The binder covered a largely nonpolar surface of General stress protein 18 from Synergistota, made up of an exposed strand edge, the helices on either side and nearby loops.

Target sequence: MGKYNTAVDATYSPQSLMENLPSAVIIPGGWAPDKLRMSVEIVSLVAEMHRTRKVIASICHGGSVLVSAGILQGHQVTSFPSIKDDMQCAGAIWVDEPVVISDKLITSRKPSDLPFFTKAILEVLGKK

Starting minibinder, 64 residues: DLAEVLTEIIREYEADPRWEGFPIPVRYFSDKLYRFIVLAEGRVVVIDVEAFGDVLEITRRELN

Here is the predicted structure of the unmutated complex.
């Protein structure tokens, strides 16, 4: 089942994703957001996803990538609290909720919020 | 449940130090078929989730 299209879709670099945008991108927290936000390719992908109204989902410290992509002005968001000030300085309206949906932008605070986060992602994807 | 599958995918990759935490692209084909693509250290893991009534079929393939 997954084998049939793998060769066509095997290149999943940020550049190849820019050429054929996915329906959503999920930015996990964890280890990498400080490194991801320095990647012009990843930041550009997130910005293009936002410009073309694809789903962008970010949890925990993943919100720092959204700050770098410059897509937060006027959106209600949440995140791990340590980056609240950063998101507010980037123009967001930060709220303390398990998940926040603003148009196609979905944000959550921490791993215990994952059930809310994933339900929101699937809900927004299904509404197209 | 599809949300539980996605929750577990995210938990697995956030917890594993071998993954670089790259964004996870999702391709939506229908209410019955999703593709989640995980990129780490030059590895590509393609996860297809297909619904057959109440049953989910999960296919995971690593590309090296």

Every structure and binding outcome described here was computed rather than measured. Initially, the binder's first strand paired with the target backbone at Ser23, Ala24 and Ile26, its helix lay against target Leu114, Phe117, Thr118 and Leu122, and its second and third strands covered target Tyr12. Each mutant carried one replacement in the binder and was compared with the parent, the best design up to that point.

P25F, in the first strand, was strongly favored by the calculation. Proline had contacted target Leu17 and Pro22; phenylalanine kept both and reached Val25, Leu45 and Met49, suggesting that the ring filled a hydrophobic pocket. Elsewhere, binder Arg35 gained a hydrogen bond to target Tyr12 and binder Glu41 a salt bridge to target Lys35, although packing around target Ile42 was lost. This mutant became the parent.

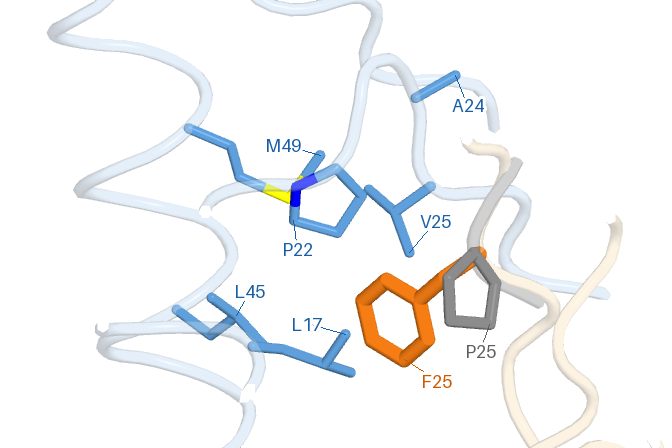
P25F among target Leu17, Pro22, Val25, Leu45 and Met49, with the old side chain gray, the new one orange and target residues blue. Throughout, dashed lines are the polar contacts of just the one model drawn; some don't hold up in repeat predictions, and the text doesn't count them.

T7V, in the helix, left the modelled interaction essentially unchanged. Threonine's hydrogen bond to target Thr118 gave way to nonpolar contact with Leu114 and Thr118, apparently an even trade between similarly shaped side chains. Thr7 was retained.

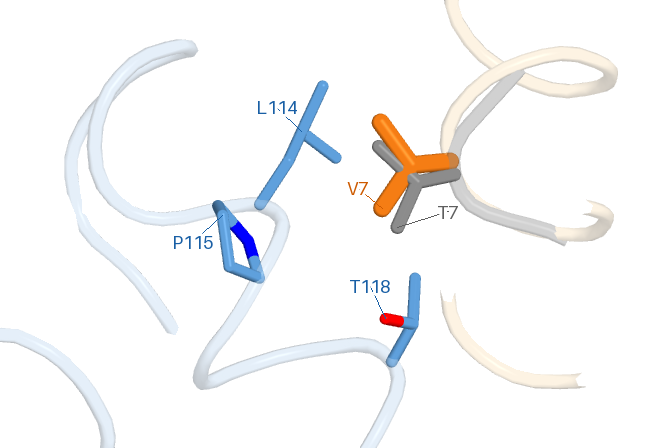
T7V beside target Leu114, Pro115 and Thr118.

With L39M, in the second strand, the modelled interaction became stronger. Leucine had rested against target Tyr12, Ser13 and Pro14, and the longer, more flexible methionine added Leu17. Because binder Phe25 also touched that leucine, the replacement may have extended a shared hydrophobic cluster. It was carried forward.

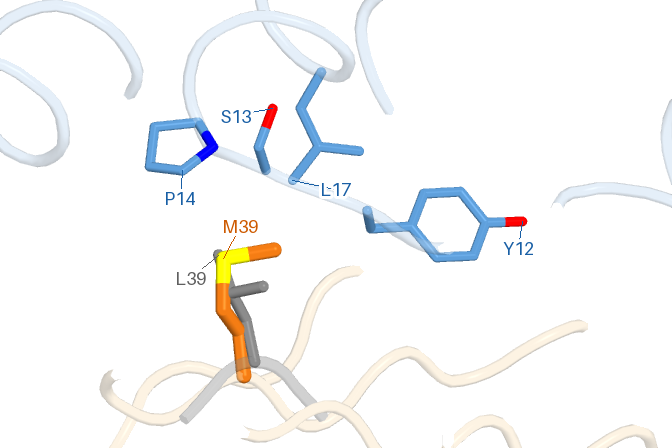
L39M with target Tyr12, Ser13, Pro14 and Leu17.

R61S, in the fourth strand, was expected to reduce affinity. Arginine had only grazed target Asp9, and serine made no consistent contact. A loose attraction between opposite charges may have been lost, though binder Phe25 also lost contact with target Met49. The parent kept Arg61.

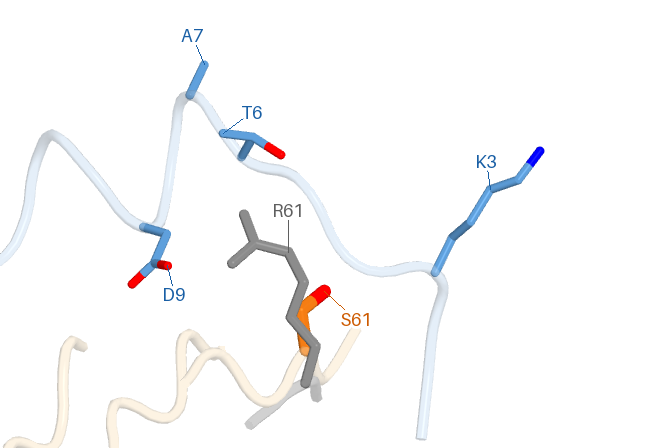
R61S near target Lys3, Thr6, Ala7 and Asp9.

The calculation was indifferent to the loop replacement E20A. Glutamate had lain against target Trp31 and hydrogen-bonded to its backbone, whereas alanine only brushed Ala32. Those contacts seemed to contribute little, or were offset as binder Phe22 met target Leu36. The replacement was not adopted.

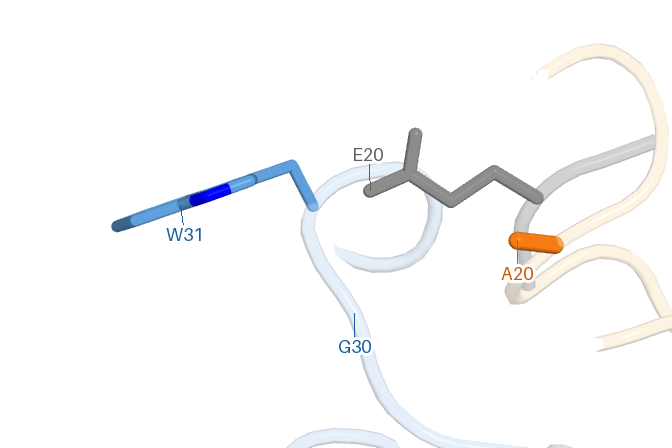
E20A beside target Gly30 and Trp31.

I37E, in the second strand, made the design less likely to bind, by the model. Glutamate preserved isoleucine's contact with target Tyr12 and even added a hydrogen bond to it, but packing on target Trp31, Met49 and Lys119 was lost elsewhere. The new bond probably did not repay the cost of partly burying a charge. Ile37 stayed.

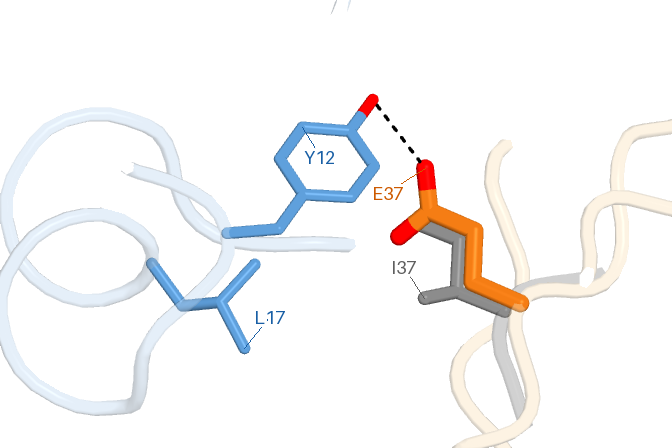
I37E with target Tyr12 and Leu17.

F25R greatly weakened the modelled interaction and was discarded. Arginine still touched target Leu17 and Pro22 but not Val25, Leu45 or Met49, consistent with a bulky charged group fitting the pocket poorly. The binder shifted, losing the bond from its Arg35 to target Tyr12 and the contacts of its Met39 with target Ser13 and Pro14.

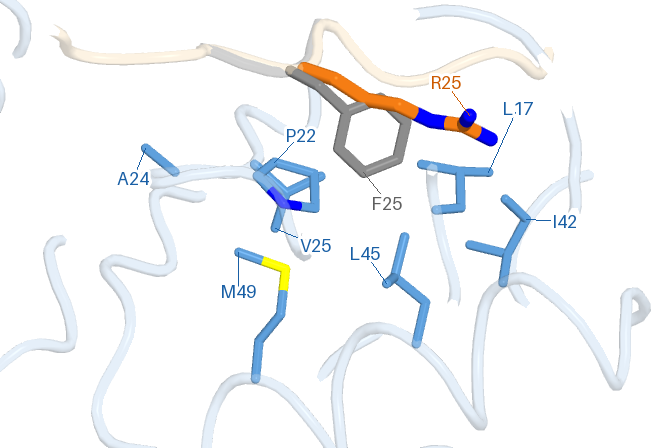
F25R among target Leu17, Pro22, Val25, Leu45 and Met49.

F25P, which restored the starting residue, was strongly disfavored by the calculation. Contact shrank back to target Leu17 and Pro22, and binder Arg35 and Met39 suffered the same losses as with F25R. Position 25 thus appeared to influence how the neighboring strand sat on the target. Phe25 remained.

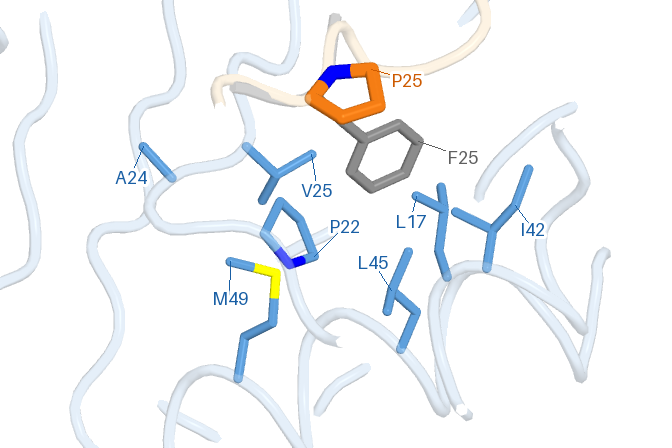
F25P with target Leu17, Pro22, Val25, Ile42, Leu45 and Met49.

The F25D mutant was about as likely to bind as the parent, by the model. Of the ring's contacts, aspartate kept only target Pro22, but it formed its own hydrogen bond to target Tyr12 as the one from binder Arg35 disappeared. That bond and new packing elsewhere may have compensated, although the contacts did not fully explain the tolerance. The parent was unchanged.

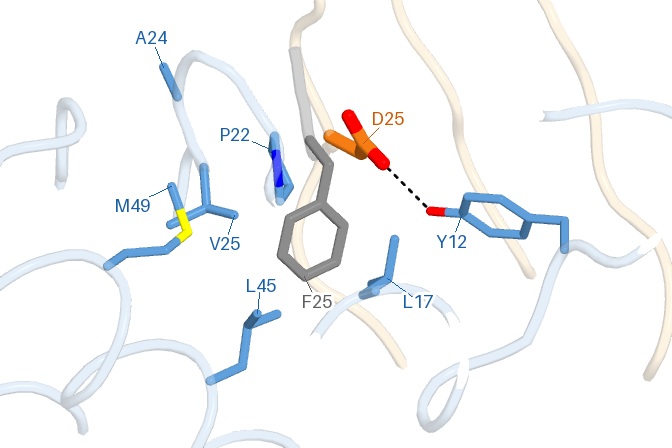
F25D with target Tyr12, Leu17, Pro22, Val25, Leu45 and Met49.

R35K, in the second strand, was expected to reduce affinity sharply. Arginine had hydrogen-bonded to target Tyr12, while lysine made only glancing contact with Asp9 and Tyr12. Since the charge was preserved, the result pointed to the reach and bonding geometry of arginine's guanidinium group. Arg35 was kept.

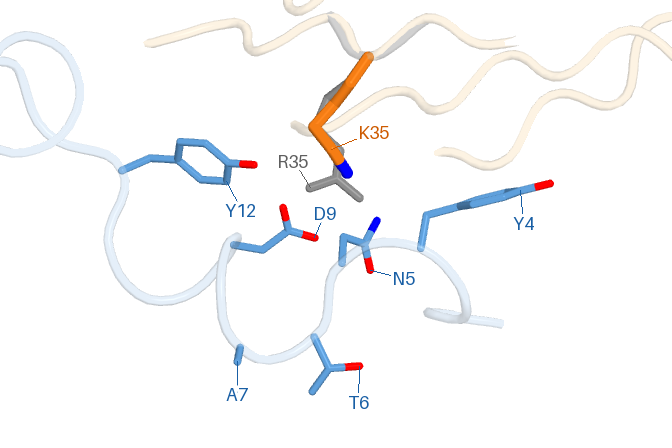
R35K near target Tyr4, Asp9 and Tyr12.

The calculation disfavored L6V, in the helix, and it was dropped. Leucine had bridged target Ile26 on the strand and Thr118 and Leu122 on the adjoining helix. Valine, evidently too short to span the gap, kept only the helical contacts. Binder Ile10 picked up target Ile26, but binder Ala3 lost its hold on target Thr118 and Lys119.

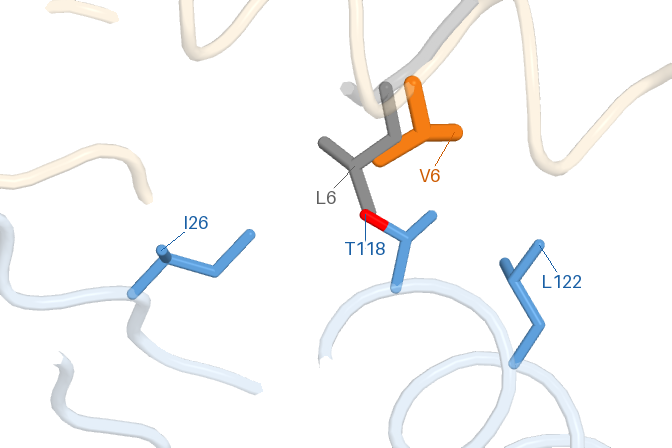
L6V between target Ile26, Thr118 and Leu122.

By the model, R35N made binding much less likely. Asparagine can form hydrogen bonds, yet it lost the one to target Tyr12 and found no lasting contact in its place. Together with the lysine result, this suggested that neither polarity nor charge alone could stand in for arginine, which was again retained.

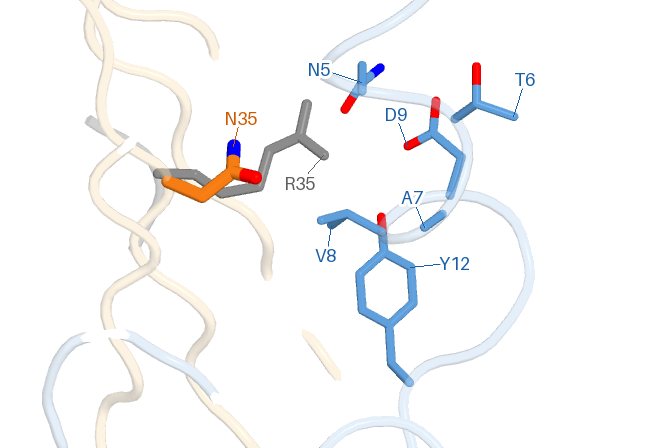
R35N near target Asn5, Asp9 and Tyr12.

The modelled interaction grew weaker with R61E, which was not kept. Arginine's marginal contact with target Asp9 vanished, and glutamate engaged nothing consistently. Repulsion between the acids was possible, but loss of the positive charge would account more simply for both this mutant and R61S.

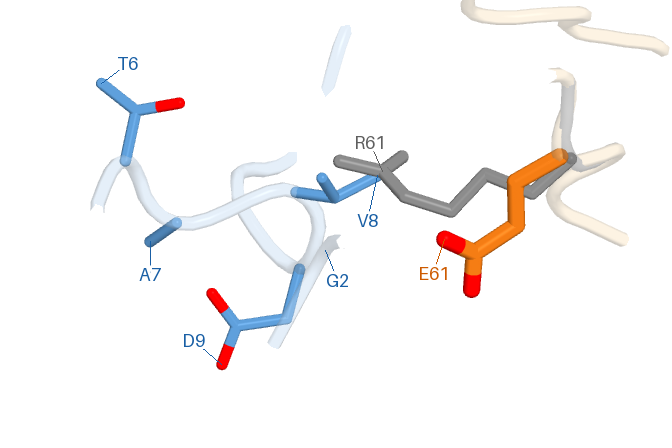
R61E near target Thr6, Ala7, Val8 and Asp9.

A3Y, near the start of the helix, was expected to lower affinity. Alanine had made a backbone hydrogen bond to target Thr118 and sat against Lys119; tyrosine merely skimmed these residues and Leu122. The large ring probably hindered close approach of the two helices, and Ala3 was retained.

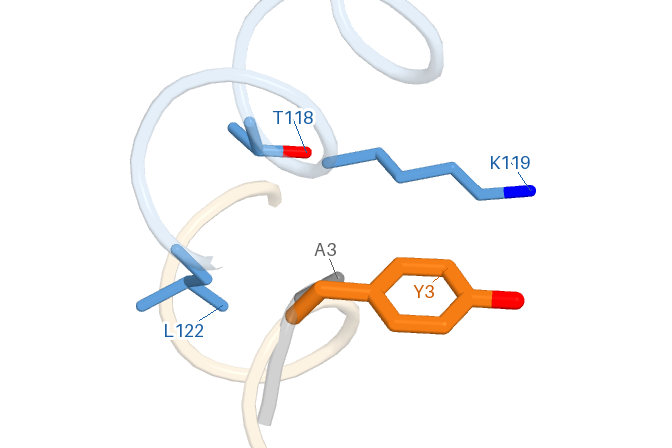
A3Y beside target Thr118, Lys119 and Leu122.

V26K, in the first strand, was heavily disfavored by the calculation and set aside. Valine had paired its backbone with target Ser23 and Ala24 while its side chain lay against Ala24 and Ile26. The mutant could not be placed reliably on the target, so its contacts were unknown. A long, charged side chain in this nonpolar site plausibly disrupted the strand pairing.

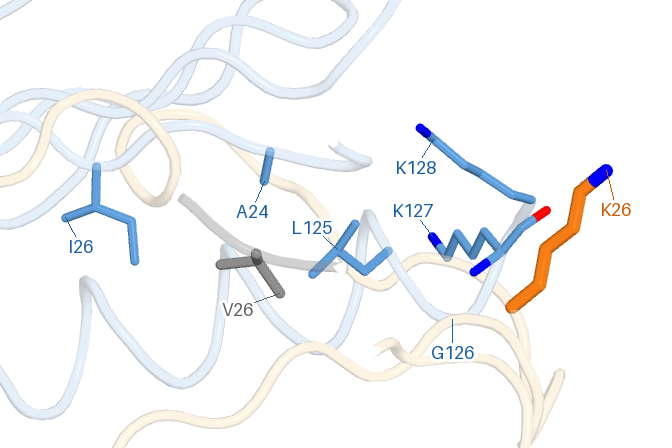
V26K superimposed on the parent's pose, with target Ala24, Ile26, Leu125 and Lys128.

P23S, in the first strand, was expected to enhance affinity. Serine touched target Leu36 just as proline had, but neighboring binder Ile24 gained packing against target Ile26, while binder Glu14 lost its hydrogen bond to the backbone of target Gly29. Removing proline's rigid ring may have let the strand settle more closely. This mutant became the parent.

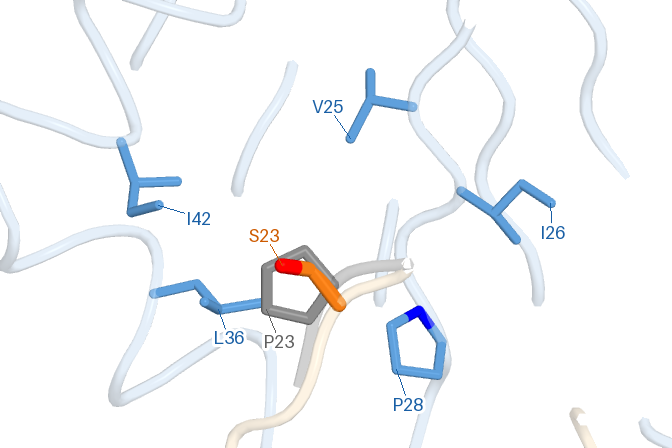
P23S with target Val25, Ile26, Pro28, Leu36 and Ile42.

E20P made no appreciable difference to the modelled interaction and was not adopted. The loop residue exchanged contact with target Trp31 for contact with Lys35, and binder Glu14 regained its bond to target Gly29. As with alanine, the position appeared tolerant.

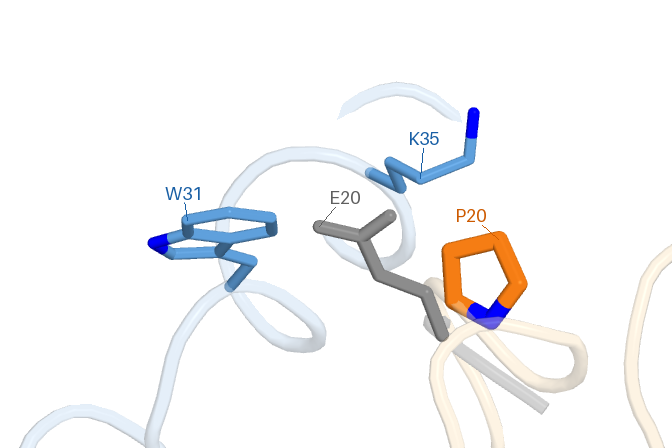
E20P beside target Trp31 and Lys35.

The best design combined P25F, L39M and P23S. It had a confidently predicted interface and was much more likely to bind than the starting design, by the model.

Final sequence: DLAEVLTEIIREYEADPRWEGFSIFVRYFSDKLYRFIVMAEGRVVVIDVEAFGDVLEITRRELN

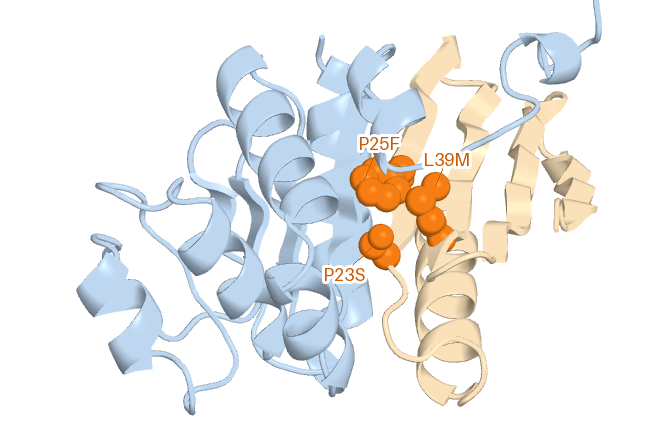
The final complex, with the target pale blue, the binder pale orange and the side chains changed by P23S, P25F and L39M as orange spheres.

Overall, the predictions favored a binder that paired with the target's exposed strand through Ile24 and Val26 and packed nonpolar side chains on both sides of it. On one side, they preferred binder Phe25 in the pocket lined by target Leu17, Val25, Leu45 and Met49, although aspartate was tolerated with different contacts. Around target Tyr12, they favored a long, flexible Met39, a nonpolar Ile37 and the hydrogen-bonding reach of Arg35. On the other side, the binder's helix fared best with a small Ala3 and the full length of Leu6. Serine was preferred to proline at binder position 23, and arginine was worth keeping at the peripheral position 61, whereas positions 7 and 20 accepted the replacements tried. The predictions argued most strongly against lysine at 26, arginine or proline at 25 and lysine or asparagine at 35, and also against an acid at 37, a bulky ring at 3 and a shorter side chain at 6.